Tuning a nanobody against bacterial ribosomal protein bS6

A surface that mixes oily side chains with charged ones poses an awkward problem: a binder must cover the oily parts without stripping water from charges that it leaves unpaired. The site considered here, a beta sheet with its neighboring loops and helices on the bacterial small ribosomal subunit protein bS6, is such a surface. All structures and binding changes below are computed predictions, unconfirmed by measurement.

Target sequence: MRKFETLLLLSPELSPDAREALLVKLVSIIEKNKGQFTVNHWGMRDLAYPVQKHMRGYYVLLEYTTYPNIIEELERIIRITNGIFKFMTIKLEEHIEEKQLEEVV

Starting nanobody: QVQLQESGGGLVQAGGSLRLSCTTSGFTKEIKSLSWFRQAPGEEREFVGRIYLGLQLKRYADSVKGRFTISRDNAKNTFYLQMNSLKTEDTAVYYCAARVNDLEPYYWGQGTQVTVSS

Backbone model:
Amino acid sequence: MRKFETLLLLSPELSPDAREALLVKLVSIIEKNKGQFTVNHWGMRDLAYPVQKHMRGYYVLLEYTTYPNIIEELERIIRITNGIFKFMTIKLEEHIEEKQLEEVV
Amino acid sequence: QVQLQESGGGLVQAGGSLRLSCTTSGFTKEIKSLSWFRQAPGEEREFVGRIYLGLQLKRYADSVKGRFTISRDNAKNTFYLQMNSLKTEDTAVYYCAARVNDLEPYYWGQGTQVTVSS
Repeated sequence: MRKFETLLLLSPELSPDAREALLVKLVSIIEKNKGQFTVNHWGMRDLAYPVQKHMRGYYVLLEYTTYPNIIEELERIIRITNGIFKFMTIKLEEHIEEKQLEEVV
Repeated sequence: QVQLQESGGGLVQAGGSLRLSCTTSGFTKEIKSLSWFRQAPGEEREFVGRIYLGLQLKRYADSVKGRFTISRDNAKNTFYLQMNSLKTEDTAVYYCAARVNDLEPYYWGQGTQVTVSS
């Protein structure tokens, strides 16, 4: 197994319950394939430019272990999930020391 | 064909400032993130900071947070690391790195030496 992170930018219009249901669906793919995960809510933030006509978005960092071929299925589900505006997956082979609040570009 | 070229390294006194540049060229795929890493002699390469392009988000290592700032000039395909309040422990070779997807390795520059004297 390899370590990954997936950063999600979610619609500001999702209720907390809708966000939770969305995240459960995603982590169930990881869990079904015997991966471990941590969900880090970075919360609502102002955007420097609009995304899908919104000037705010809700950031979630998903840290997890899985097999590389499971990434394709996870990202496929992400792409078809309403309420996920953008995402980016990074393989964590480098030593990353801190996971802290990030500046909006 | 893909190239990342760092520049701006040098010798600087503690408490001083330095700006590193990374010029990207030859990419046929969209760059998803741009990162700075550093490596001191005898140590493993460590993360310094990253811009997640398209997500409007930057991340910094705790050791540099508040002192270092990442920025980008889209018109020049140039990625910067502004280093302020430099310390002797910031002495390292600094690398620029780019990633175009999660299934490919990083593209690395050759590195630029930063030396901070007391």

Residues are numbered sequentially along each chain, not by an antibody scheme. Each round makes one mutation in the running best nanobody and compares the two.

Round 1 makes L57M in CDR2, and predicted binding goes up sharply. Like the leucine before it, Met57 lies against target Leu7, Trp42 and Tyr59. New contacts appear nearby: binder Arg50 meets target Ile90, binder Tyr52 leans on target Glu5, and the backbone of binder Gly54 hydrogen bonds to target Lys86. The flexible, unbranched methionine may let the whole loop settle better. L57M is carried forward.

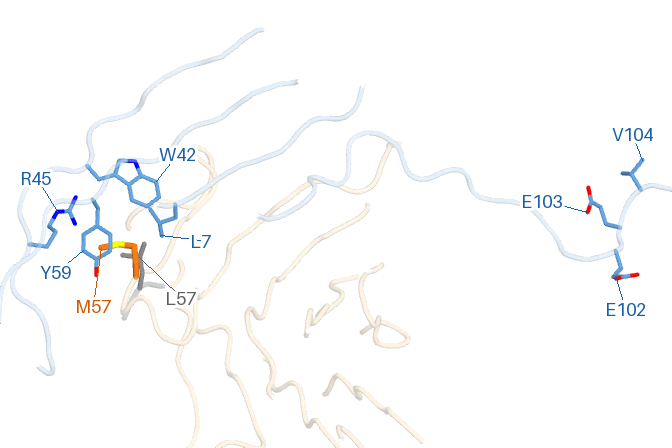
L57M, with the old side chain gray, the new one orange and target residues, including Leu7, Trp42 and Tyr59, blue. Throughout, dashed lines are the polar contacts of just the one model drawn; the text follows the consensus of the predictions, so the two can differ.

In round 2, the K58T variant is predicted to outperform the running best. Lysine and threonine alike only graze target Trp42 from this CDR2 position, so the contacts do not explain the gain. K58T is kept.

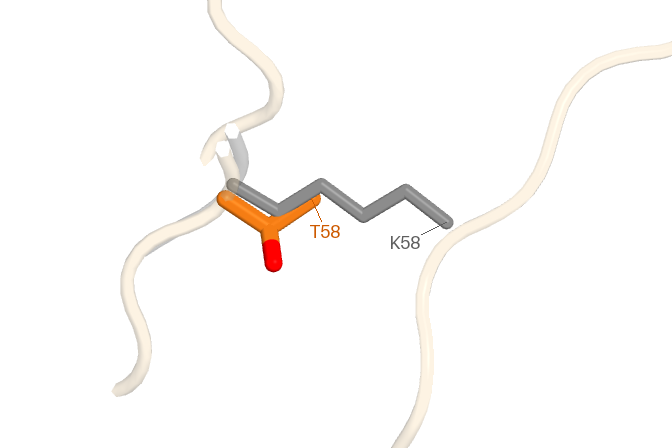
K58T, with no target residue near enough to be drawn.

Round 3 tries R50Y in CDR2 and yields a large predicted affinity loss. Arg50 forms a salt bridge with target Glu5 and rests on target Ile90. The variant cannot be placed reliably on the target, so its contacts are unknown, but replacing a paired charge with a rigid, neutral ring is a plausible cause. Arg50 stays.

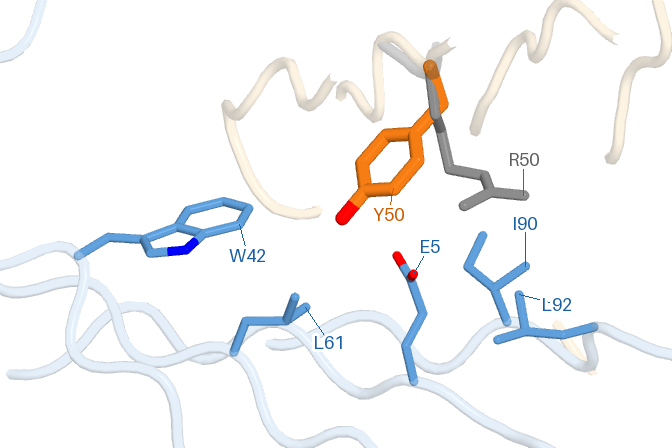
R50Y laid onto the earlier design's pose, near target Glu5, Trp42 and Ile90.

In round 4, R99Q in CDR3 seems to enhance modelled affinity. Arg99 touches target Lys91 and hydrogen bonds to its backbone, whereas Gln99 only skims target Ile90 and Lys91. Binder Lys32 gains a hydrogen bond to the backbone of target Thr89. Removing a positive charge beside a lysine may be worth more than the direct contact given up. The running best is now L57M+K58T+R99Q.

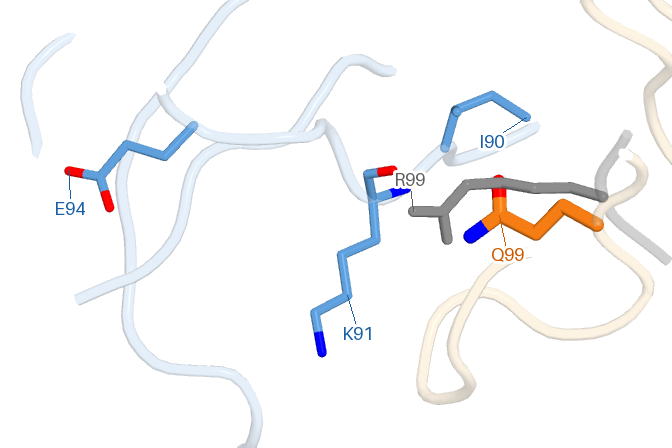
R99Q beside target Ile90, Lys91 and Glu94.

The computed outcome for Y106H in round 5, set against the running best, is a wash. Tyr106, in CDR3, hydrogen bonds to target Glu97 and the backbone of target Lys91, and lies against target Glu93. His106 trades these for a hydrogen bond to that Glu93, and binder Lys32 loses its bond to target Thr89. The exchange apparently balances, and Tyr106 remains.

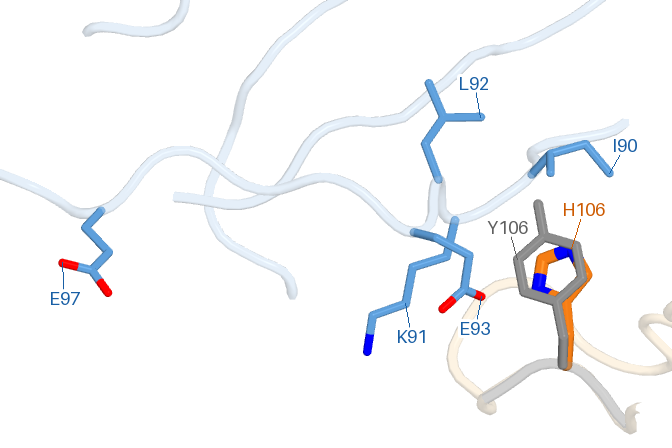
Y106H near target Lys91, Glu93 and Glu97.

Round 6 makes Y106R, and predicted binding stays put. Arginine preserves the bond to the target Lys91 backbone but gives up target Glu93 and Glu97, and the bond from binder Lys32 to target Thr89 again disappears. Those lost contacts probably contribute little. The mutation is not adopted.

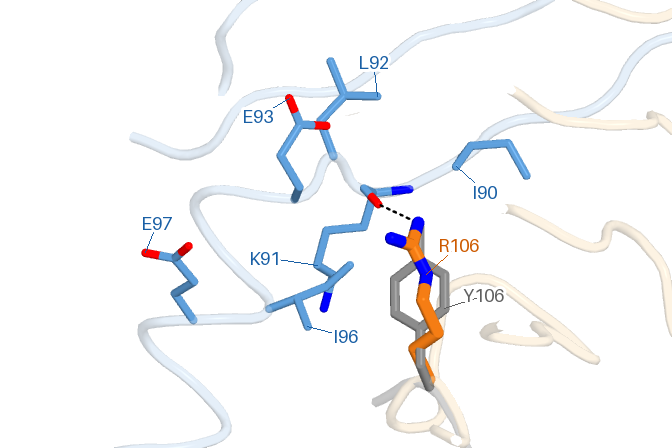
Y106R near target Lys91, Glu93, Ile96 and Glu97.

In round 7, the R59V variant is expected to underperform the running best by a wide margin. Arg59, in CDR2, forms salt bridges with target Glu5 and Glu63 while lying along target Trp42 and Leu61. Valine retains only the tryptophan contact, and binder Arg50 slips off target Ile90. A short, neutral side chain presumably leaves the acidic patch poorly compensated. Arg59 stays.

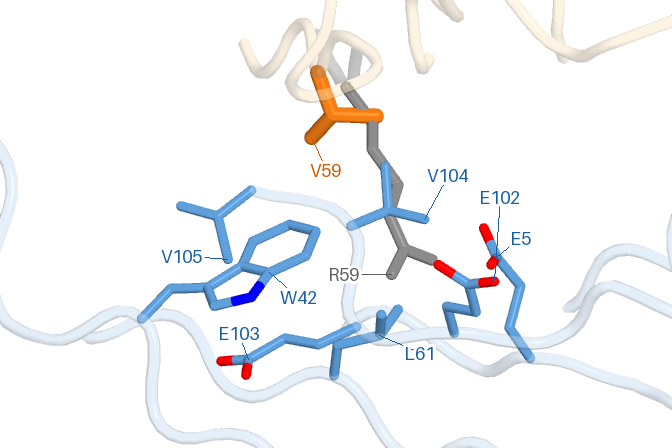
R59V with target Glu5, Trp42 and Leu61.

Round 8 tries D102P in CDR3 and yields a predicted affinity gain. Asp102 touches target Thr89 but holds its negative charge close to target Glu75. Proline keeps the threonine contact and adds target Phe4, so a likely repulsion gives way to nonpolar contact.

The surroundings shift too. Binder Gln99 now hydrogen bonds to the backbone of target Lys91, binder Tyr106 leans on that lysine, and binder Phe37 moves from target Glu97 to Glu93. Binder Lys32 loses its bond to target Thr89, and binder Arg50 loses a salt bridge to target Glu97. D102P joins the running best.

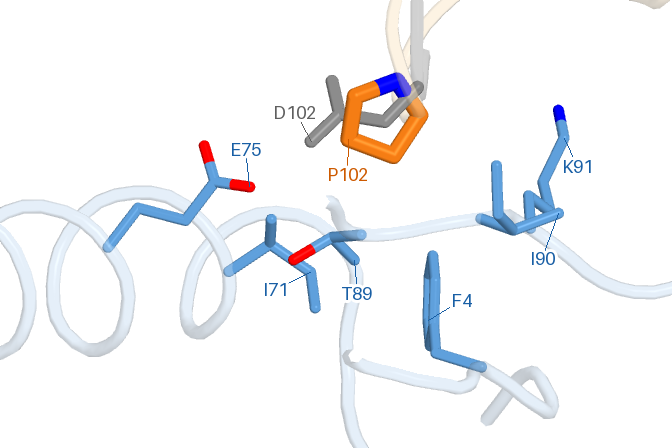
D102P among target Phe4, Glu75 and Thr89.

In round 9, Y52M in CDR2 seems to diminish modelled affinity greatly. Tyr52 hydrogen bonds to target Glu5 and fits against it and target Leu7, Met88 and Ile90. Methionine reaches only Leu7 and Met88. Binder Gly54 also loses its bond to target Lys86, and binder Tyr106 no longer leans on target Lys91. This spot appears to need a broad ring with a polar tip, and Tyr52 is retained.

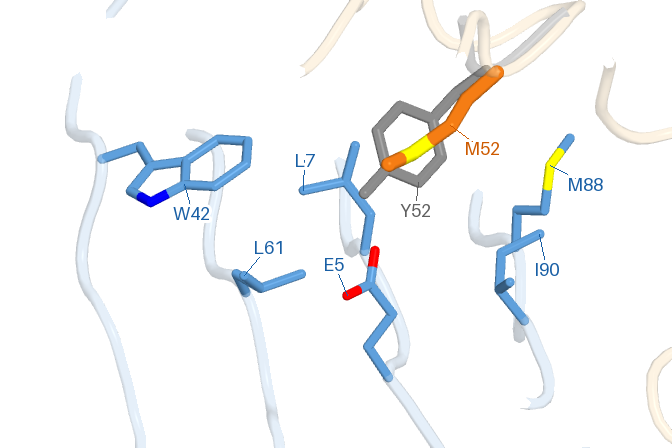
Y52M with target Glu5, Leu7, Met88 and Ile90.

The computed outcome for L55D in round 10 is a large loss against the running best. Leu55, in CDR2, nestles among target Leu7, Lys86, Phe87 and Met88, and its backbone hydrogen bonds to target Tyr59. Aspartate instead touches that tyrosine and forms a salt bridge with the lysine, while binder Gln56 loses its hold on target Leu47, Ala48 and Tyr49. Binder Ser33 and Tyr52 gain contacts with target Ile90 and Trp42, respectively, but the new interactions apparently cannot repay putting a charge in an oily patch. Leu55 stays.

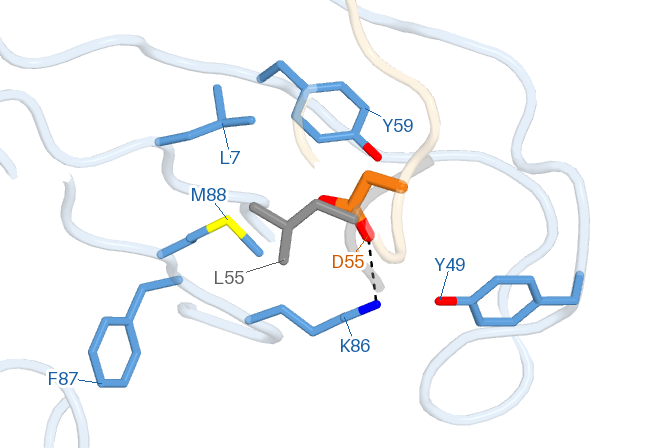
L55D among target Leu7, Tyr59, Lys86, Phe87 and Met88.

Round 11 makes G54W in CDR2, and predicted binding goes down steeply. The backbone bond to target Lys86 survives and tryptophan adds contact with target Met88, yet binder Tyr106 and Trp108 stop resting on target Lys91 and Glu93, respectively. The bulk may tilt the nanobody, or the loop may need a shape that glycine adopts most easily. Gly54 is kept.

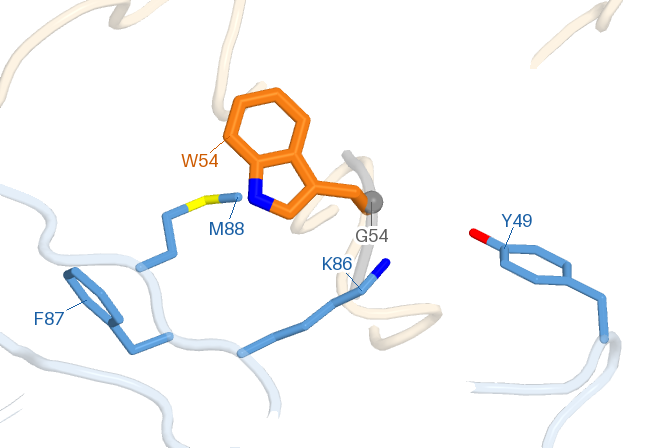
G54W near target Tyr49, Lys86, Phe87 and Met88.

In round 12, the L53V variant's predicted binding parallels the running best. Either side chain at this CDR2 position merely brushes target Met88, which suggests a peripheral role. Binder Tyr106 eases off target Lys91 at no evident cost. The running best is unchanged.

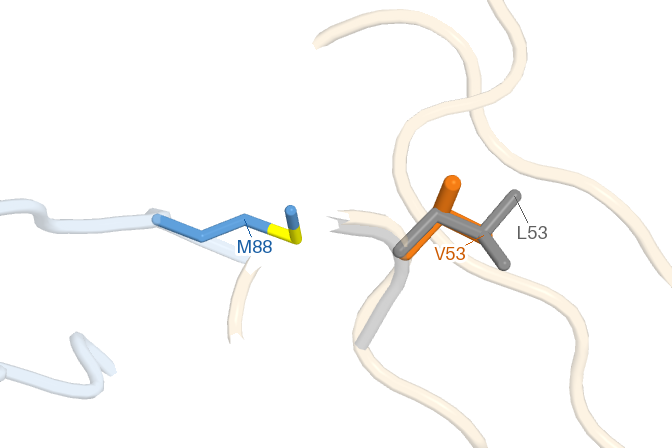
L53V beside target Met88.

Round 13 tries R59L and yields a predicted affinity loss. Leucine touches target Trp42 but gives up target Leu61 and the salt bridges to target Glu5 and Glu63, while binder Tyr106 shifts its packing from target Lys91 to Glu93. The penalty is milder than with valine, but both results suggest that hydrophobic contact cannot replace arginine's charge and reach. Arg59 remains.

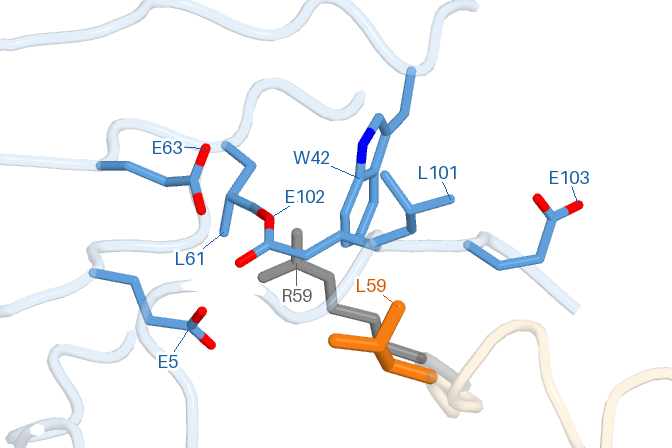
R59L with target Glu5, Trp42, Leu61 and Glu63.

In round 14, S33Y in CDR1 seems to diminish computed affinity. Serine hardly reaches target Met88 and Ile90, whereas tyrosine presses on both. Binder Pro102 gains contact with that isoleucine as binder Gln99 loses it, so the ring may be displacing CDR3. The mutation is dropped.

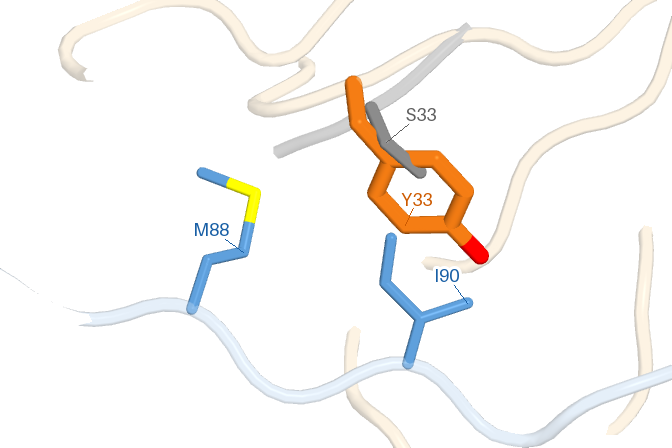
S33Y beside target Met88 and Ile90.

For Y106D in round 15, the predicted outcome against the running best is a wash. Tyrosine lies on target Lys91 and bonds to its backbone, while aspartate scarcely meets it, and binder Trp108 loses target Glu93. With aromatic, positive and negative side chains all faring alike, binder position 106 looks permissive. Tyr106 stays.

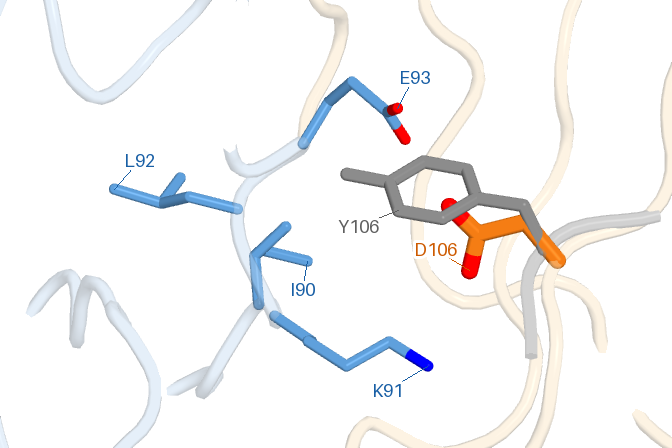
Y106D near target Ile90, Lys91, Leu92 and Glu93.

Round 16 makes S33F, and predicted binding goes down. Like tyrosine, phenylalanine covers target Met88 and Ile90, and binder Pro102 replaces binder Gln99 against the isoleucine. Binder Tyr106 also stops leaning on target Lys91. Since both rings lose, bulk is a likelier cause than tyrosine's hydroxyl. Ser33 is retained.

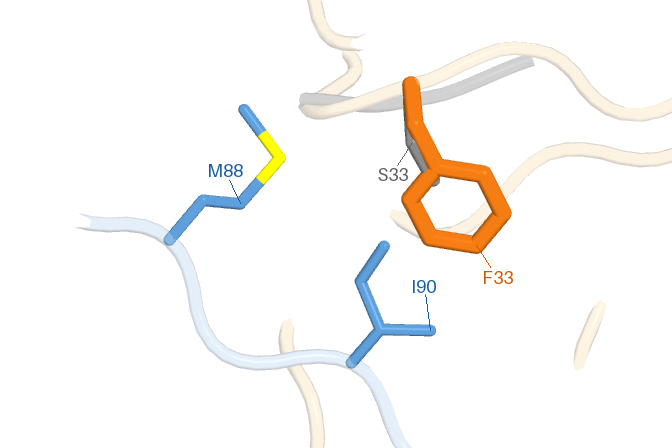
S33F beside target Met88 and Ile90.

The best design overall is L57M+K58T+R99Q+D102P. It is predicted to bind far better than the start, and its interface is modelled with confidence.

Final nanobody: QVQLQESGGGLVQAGGSLRLSCTTSGFTKEIKSLSWFRQAPGEEREFVGRIYLGLQMTRYADSVKGRFTISRDNAKNTFYLQMNSLKTEDTAVYYCAAQVNPLEPYYWGQGTQVTVSS

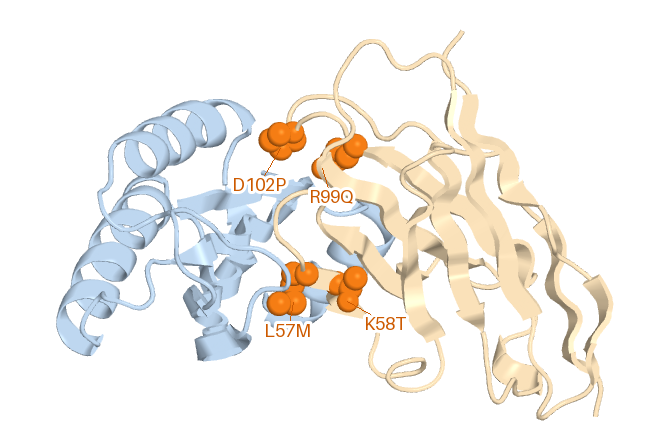
The whole final complex, with the target pale blue, the binder pale orange and side chains that differ from the start as orange spheres.

The predictions favor a binder whose CDR2 carries the interface. Binder Arg50 and Arg59 supply long, positive side chains for target Glu5, with Arg59 also reaching target Glu63, and binder Tyr52 joins a hydrogen bond to broad ring contact. Around target Leu7, the preferred partners are hydrophobic: leucine at binder position 55 and flexible methionine at 57. Glycine is favored at 54, and threonine over lysine at 58, the latter for unclear reasons.

In CDR3, the predictions favor neutral residues where like charges would otherwise meet: glutamine at 99 beside target Lys91, and proline at 102 near target Glu75. Binder positions 53 and 106 tolerate the substitutions tried. The changes to avoid are neutralizing the CDR2 arginines, removing the ring at 52, putting an acid at 55, and adding aromatic bulk at 33 or 54, where extra local contact comes with weaker predicted binding.